The target is an excisionase-family DNA binding domain from Eubacteriales: MAGIPRMRTIQQCAAYFKEQDPGTSVGEWCIRQMVNQGEIPVVRSGRKILVNLDTLIEYLSGEETEVGKHDNECTAEMGNN

The starting design is a minibinder of 77 residues: SKKEELKEKFKKVFGDYYKEIEKELEDVFNNPSDFLKRMDKLYKKATKILEENGLEEKEDELIAIMFELQKYIKELQ

In silico complex, binder last:
């Protein structure tokens, strides 16, 4: 299934998305809001917050499990059908 | 004067470094309809300044002010 999980900081996640898609709306503040709202799981190590990059990618890929995302305003334009 | 209150909070966190984010902060106030993009730009630059100057422990204060700023801008719309 999965190899070693790609655990990343919010900054690293945002940088990855920007590198892959220079026009992305998914920046550091957007990801911070997702974390603060409990929309994506995190691992806490002291002051550090780590996000599973692959889980975040899957979340952002437009899960069809529910109509619309709840309070995920930062990603509303990412595949909102 | 909520705008001035928010500016003072940023000045408290950043001290002499406030000038380095002043433009980005003013862009958020001046362009509310595109605020998510400008919030991201402000946040990215602000956290970089904290990291480069050994002020990482102030990031929680920055985040709190950023949410206050976001709330204020939403109320103007």
């Amino acid at each position: 299934m999965a190899g070693i999980p790609r655990m990343r900081t919010i900054q690293q996640c945002a940088a990855y998305f920007k590198e892959q898609d220079p026009g992305t709306s998914v920046g550091e503040w957007c990801i911070r809001q997702m974390v603060n709202q409990g929309e994506i799981p995190v691992v806490r190590s002291g002051r550090k917050i780590l996000v599973n990059l692959d889980t975040l990618i899957e979340y952002l890929s437009g899960e069809e499990t529910e109509v619309g995302k709840h309070d995920n305003e930062c990603t509303a334009e990412m595949g909102n059908n | 004067s909520k705008k001035e209150e928010l500016k003072e909070k940023f000045k408290k966190v950043f001290g002499d470094y406030y000038k380095e984010i002043e433009k980005e902060l003013e862009d958020v106030f001046n362009n509310p309809s595109d605020f998510l993009k400008r919030m991201d730009k402000l946040y990215k630059k602000a956290t970089k300044i904290l990291e480069e100057n050994g002020l990482e422990e102030k990031e929680d204060e920055l985040i709190a002010i950023m949410f206050e700023l976001q709330k204020y801008i939403k109320e103007l719309q």

The site centres on a target helix carrying E28, W29, R32, Q33 and N36, with S25 and G27 in the loop leading into it. The binder meets it with two helices. From helix 3, M39 lies against target W29, while D40 touches target G27 and hydrogen bonds to the backbone of E28 and W29. Binder Y43 rests on those last two residues and hydrogen bonds to target R32, and K44 leans on target E28. From helix 4, E59 forms a salt bridge with target R32, and I63 touches the same arginine. Binder M66 meets target W29, F67 spans target W29, Q33 and N36, and Q70 hydrogen bonds to target W29 and Q33.

All structures and binding effects here are computed predictions, not measurements. Every substitution is in the binder, and each candidate is built on, and compared with, the best design so far.

Does Y43A/E57I/K74M reduce binding to the target? Yes, predicted binding falls sharply. The candidate has no reliable pose, so only the old contacts can guide us. Alanine removes the ring that lies on target E28 and W29 and the hydrogen bond to R32. Binder E57 and K74 only graze target R47 and E73, which makes the tyrosine the likeliest loss, though it is not tested alone.

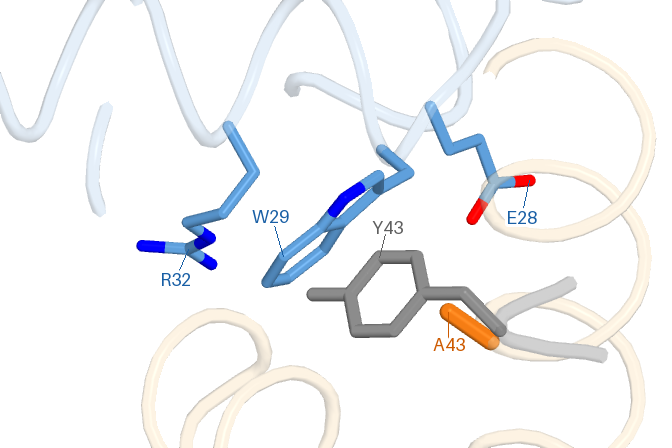
Y43A, laid onto the earlier design's pose, with the old side chain in gray, the new one in orange and target E28, W29 and R32 in blue. Here and below, any dashes link polar atoms that lie close in one sampled model; the text goes by what most predictions agree on, which may be fewer bonds.

Does E59D/F67V do anything to binding at all? Not really, it is predicted to be neutral. The shorter aspartate gives up the salt bridge to target R32, and valine keeps target W29 but loses Q33 and N36. The binder shifts, bringing its I63 against target W29, which may compensate. We keep the starting design.

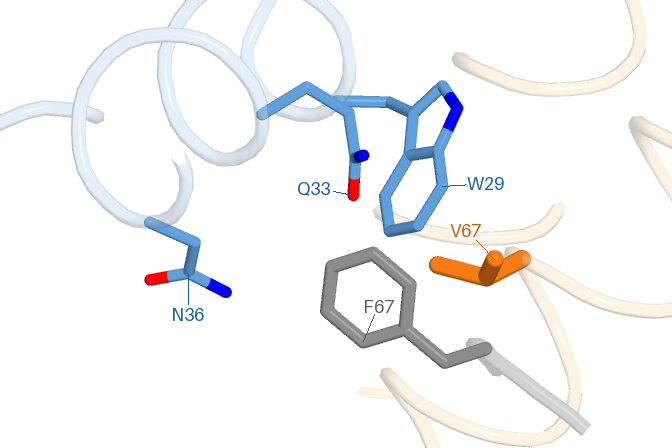
F67V beside target W29, Q33 and N36.

Is the Y43F/Q70V variant predicted to be the better binder here? No, it is predicted to be far worse, and it cannot be placed with confidence. Phenylalanine lacks the hydroxyl for bonding to target R32, and valine lacks the amide for target W29 and Q33. Losing these polar groups together is a plausible cause, but we cannot divide the cost between them.

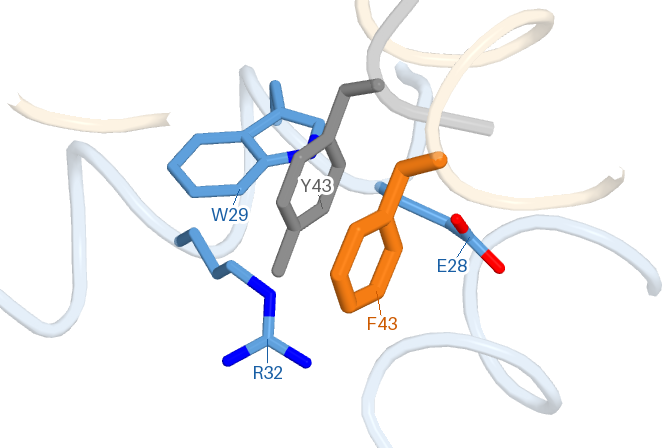
Y43F with target E28, W29 and R32.

Is the K44L/F67L/K74N variant going to bind the target worse? Yes, it is expected to, and its pose is uncertain. Leucine at 44 takes away a positive charge beside target E28, leucine at 67 replaces the ring over target W29, Q33 and N36, and position 74 starts with only a glancing contact. With no new contacts to inspect, the cause stays open.

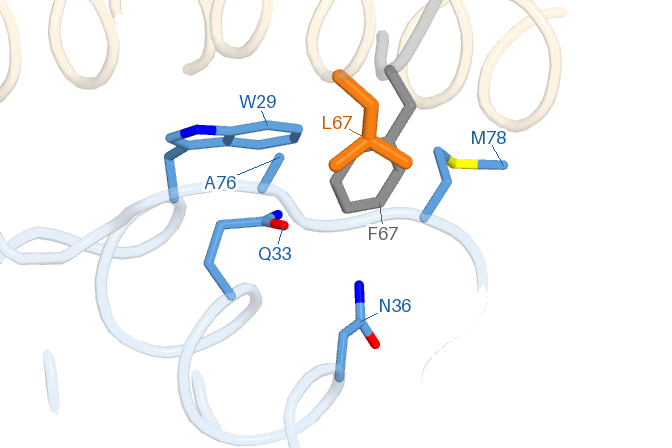
F67L among target W29, Q33, N36, A76 and M78.

Is the I63E/Q70L variant worth pursuing for binding? No, its modelled binding is worse. Glutamate at 63 touches target W29 and forms a salt bridge with R32, but the pose moves and binder E59 loses its own bridge to that arginine. Leucine at 70 rests on target Q33 without the glutamine's hydrogen bonds, and binder K44 leaves target E28. One ion pair seems merely to replace another while other contacts go.

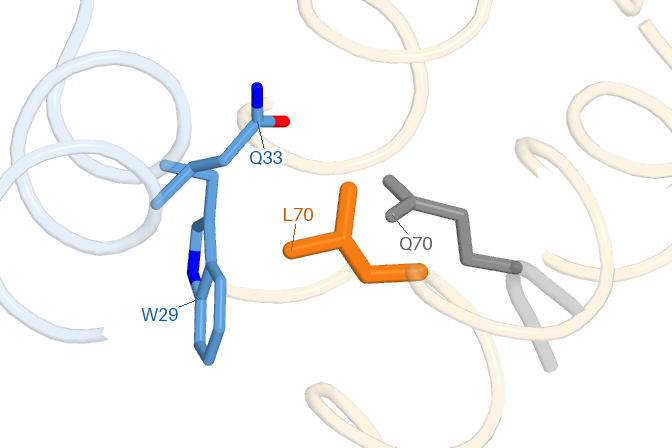
Q70L next to target W29 and Q33.

Is binding lost with K44G/F67D? Yes, predicted binding declines. Glycine hardly reaches target E28, and aspartate at 67 keeps only target W29 of the ring's partners. In the shifted pose, binder D40 gains a hydrogen bond to the backbone of target C30. That apparently fails to offset the reduced packing, and glycine may also loosen helix 3.

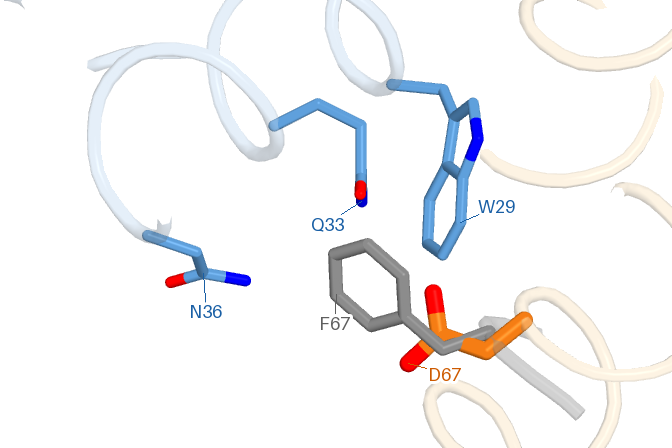
F67D facing target W29, Q33 and N36.

Does F35L/E51D reduce binding to the target? No, it increases predicted binding, and this becomes the best design so far. Both positions lie in helix 3. Position 35 has no lasting contact with the target before or after, and shortening 51 removes only a faint touch on target Q11. The contacts do not explain the gain.

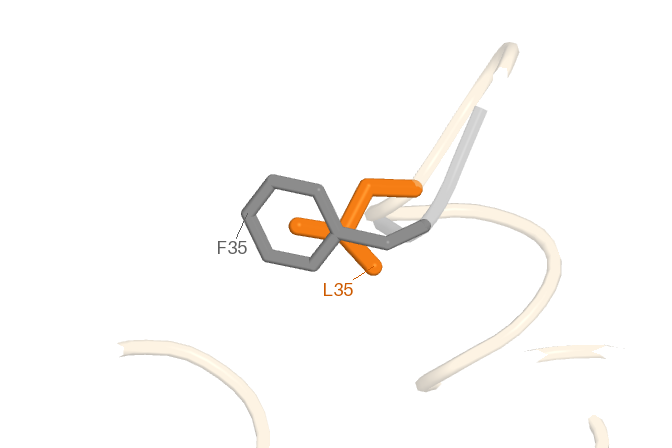
F35L, with no target residue close enough to be drawn.

Does M39Y/D40K/E57Y do anything to binding at all? Yes, it greatly weakens computed binding, and no dependable pose emerges. Consider where binder D40 sits: at the start of the target helix, where exposed backbone NH groups welcome a carboxylate. Lysine reverses the charge and cannot accept those hydrogen bonds. Tyrosine at 39 might also crowd target W29, and the part played by tyrosine at 57, near target R47, is unknown.

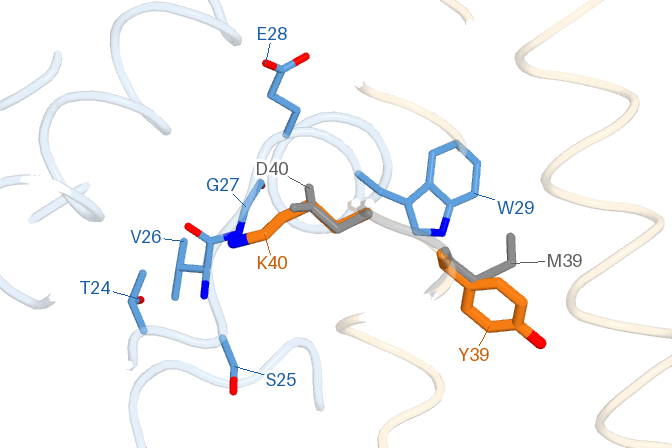
D40K and M39Y, laid onto the earlier design's pose, with target residues T24 through W29.

Is the I63F variant predicted to be the better binder here? Yes, it is predicted to be better, and I63F is carried forward with F35L/E51D. Isoleucine touches only target R32, whereas phenylalanine spreads across W29, R32, Q33 and N36. A broad ring probably suits this patch of flat indole, guanidinium and amide groups.

The neighbours adjust as well. Binder D60 gains a salt bridge to target R32, E59 settles against that arginine, and E56 meets target R47. Meanwhile Y43 loses its hydrogen bond to target R32, and F67 draws back from target W29 and Q33. A single substitution earns the credit here, and it shows that the tyrosine's hydrogen bond is dispensable in this setting.

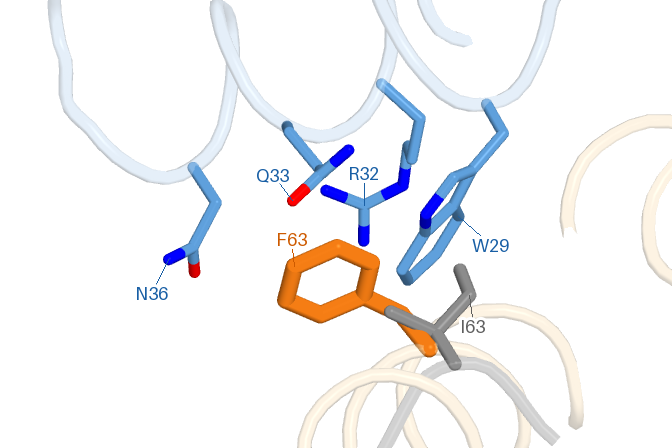
I63F with target W29, R32, Q33 and N36.

Is the K19N/L36I variant going to bind the target worse? No, it is expected to bind about equally, and it is not kept. Position 19, in helix 2, makes no steady contact either way. Isoleucine at binder position 36 gives up leucine's packing against target C30 and C74 and just brushes S25, suggesting that this packing contributes little.

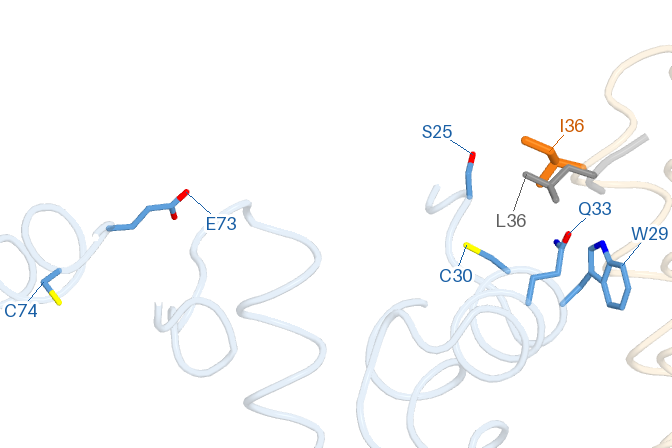
L36I among target S25, W29, C30, Q33, E73 and C74.

Is the D40I/E59M variant worth pursuing for binding? No, predicted binding is much worse, with no trustworthy placement on the target. Two carboxylates become hydrophobic side chains: one that bonds to the backbone of target E28 and W29, and one that pairs with target R32. Either loss could matter, although the earlier neutral candidate lacking the E59 bridge points more toward position 40.

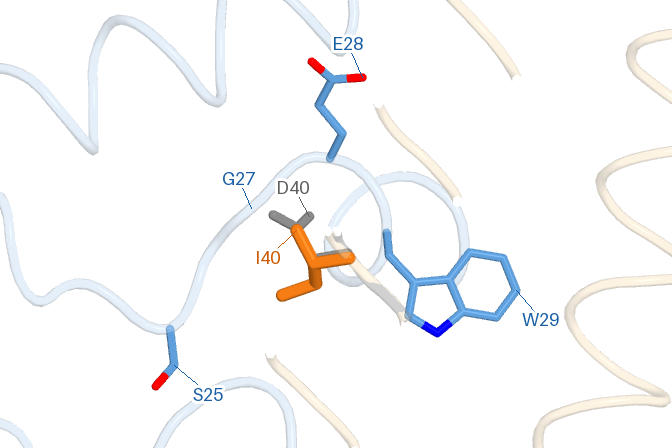
D40I, laid onto the earlier design's pose, near target S25, G27, E28 and W29.

Is binding lost with D40A/F63V? Yes, modelled binding drops steeply. Alanine makes none of the backbone hydrogen bonds and scarcely reaches target W29. Valine touches only target R32, and binder D60 loses its bridge to that residue. Binder Y43 and F67 recover their earlier contacts, but these seem a poor exchange for the aspartate and the ring together.

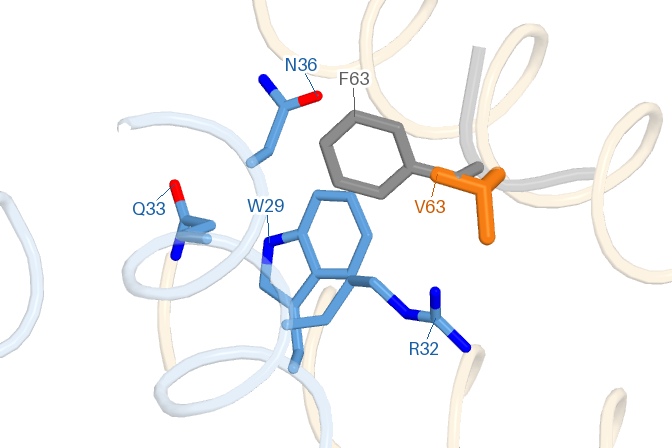
F63V beside target W29, R32, Q33 and N36.

Does D40L reduce binding to the target? Yes, the predicted reduction is large, and the pose is unresolved. This time position 40 changes alone. Leucine is close to aspartate in size and branching, yet its side chain cannot hydrogen bond to the backbone of target E28 and W29. We can infer that this spot calls for the carboxylate's chemistry, and that filling the space is not enough.

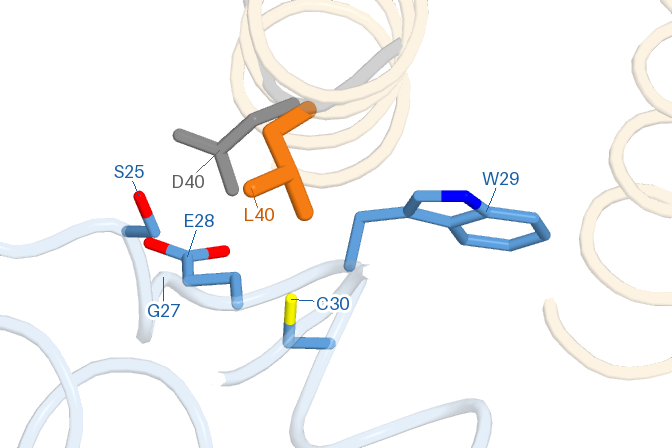
D40L, laid onto the earlier design's pose, with target S25, G27, E28, W29 and C30.

Does D40R/D51S do anything to binding at all? Yes, it is predicted to weaken it severely. Arginine lies against target S25 and W29 but makes none of the aspartate's backbone bonds. Binder K44 also parts from target E28, and E59 from target R32. Serine at 51 only skims target Q11, so the result fits what we have seen at position 40.

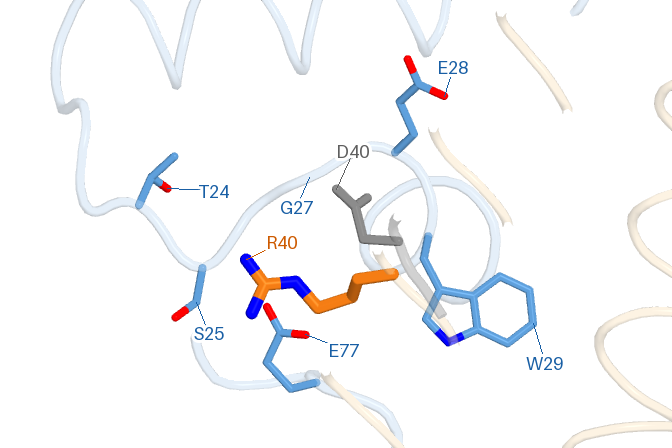
D40R among target T24, S25, G27, E28, W29 and E77.

Is the K44L/E57Y variant predicted to be the better binder here? No, it is predicted to be far worse. Position 44 still touches target E28, and 57 still touches target R47, so the contacts alone give no explanation. Each substitution removes a charge opposite to that of its target neighbour, but whether either removal matters is unsettled.

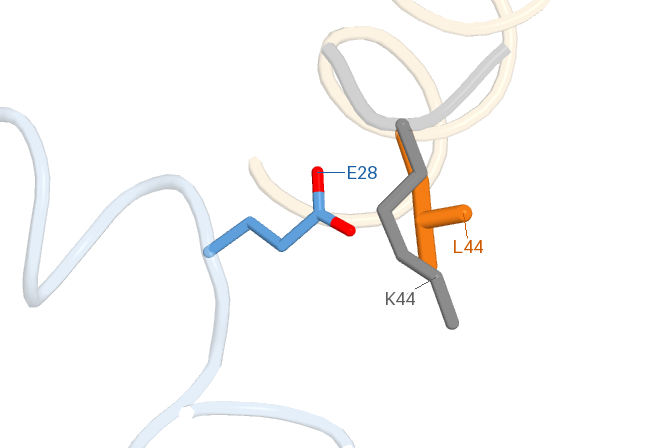
K44L next to target E28.

Is the F63E/M66F variant going to bind the target worse? Yes, much worse, by prediction. Glutamate at 63 forms a salt bridge with target R32 and a hydrogen bond to N36, but leaves W29 and Q33. Binder E59 again loses its bridge, and E56 comes away from target R47. Phenylalanine at 66 stays on target W29, though its bulk may carry a cost. Both candidates with glutamate at 63 suggest that it competes with E59 for the same arginine.

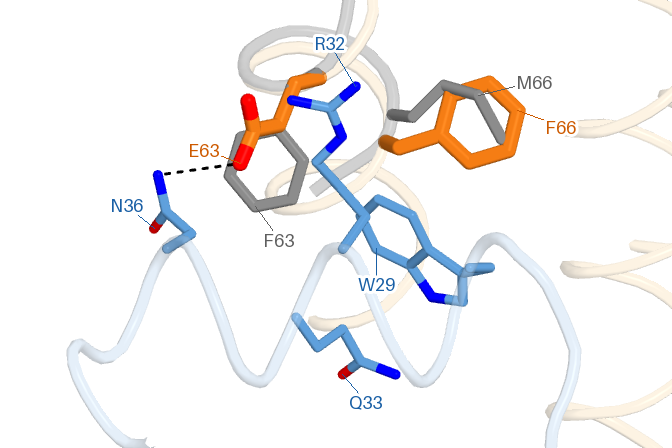
F63E and M66F with target W29, R32, Q33 and N36.

Is the Y18A/K44V/F67M variant worth pursuing? Not for binding, which is predicted to be about the same, so it is set aside. Position 18, in helix 2, has no steady target contact, and valine at 44 keeps the contact with target E28 despite having no charge. Flexible methionine settles on target W29 and Q33, which F67 now only grazes, and binder D40 adds packing against target W29, all without a clear net benefit.

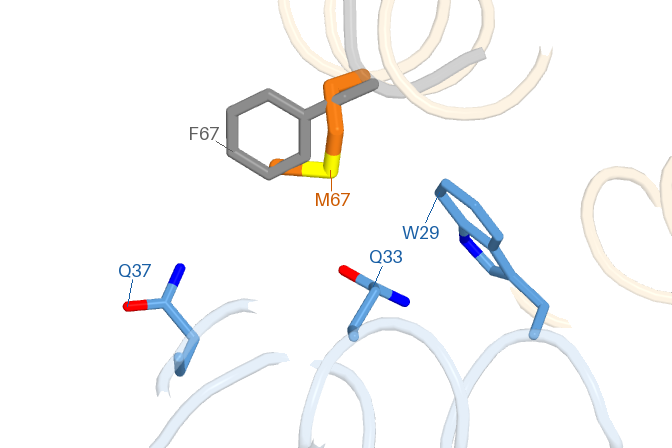
F67M near target W29, Q33 and Q37.

Is binding lost with Y18A/K44V/K48R? No, predicted binding is gained, and all three substitutions are kept. Alanine at 18 again has no steady partner, and valine at 44 again touches target E28. At 48, in helix 3, lysine makes no lasting contact, whereas arginine lies against target Q11 and forms a salt bridge with E28. Its guanidinium may supply the charge partner that position 44 no longer offers. That makes K48R the likely contributor, although the previous candidate also differs at 67, so the comparison does not isolate it.

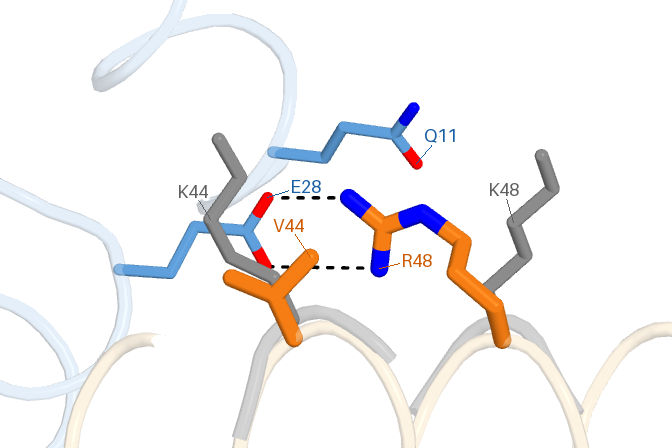
K44V and K48R with target Q11 and E28.

This candidate is the best design overall. It carries Y18A/F35L/K44V/K48R/E51D/I63F, has a confidently modelled interface, and is predicted to bind far better than the starting design.

Its sequence is: SKKEELKEKFKKVFGDYAKEIEKELEDVFNNPSDLLKRMDKLYVKATRILDENGLEEKEDELFAIMFELQKYIKELQ

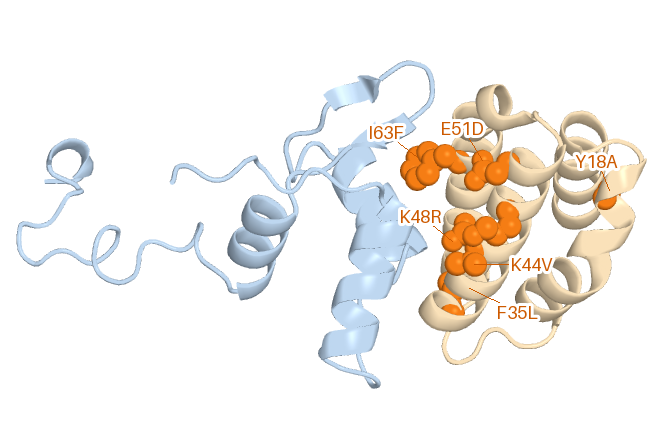
The whole final complex, with the target in pale blue, the binder in pale orange and the side chains that differ from the start as orange spheres.

So what does this target want from a binder? The predictions favor, most clearly, an aspartate at binder position 40 to hydrogen bond with the backbone of target E28 and W29, and a phenylalanine at 63 to cover target W29, R32, Q33 and N36. The favored design also surrounds target W29 with binder M39, Y43 and M66, and keeps the amide of Q70 bonded to target W29 and Q33, although these positions are never tested singly.

Around that centre, the predictions favor complementary charge: binder R48 at target E28, binder E59 and D60 at target R32, with D60 also reaching target R44, and binder E56 and E57 beside target R47. Position 44 can take valine, and 67 takes valine or methionine in neutral candidates.

The predictions argue against a hydrophobic or positive side chain at 40. With less certainty, because other substitutions come along, they also disfavor glutamate or valine at 63, replacing Y43, and hydrophobic residues at 57 or 70. Finally, a new salt bridge deserves a second look if it displaces one that is already there.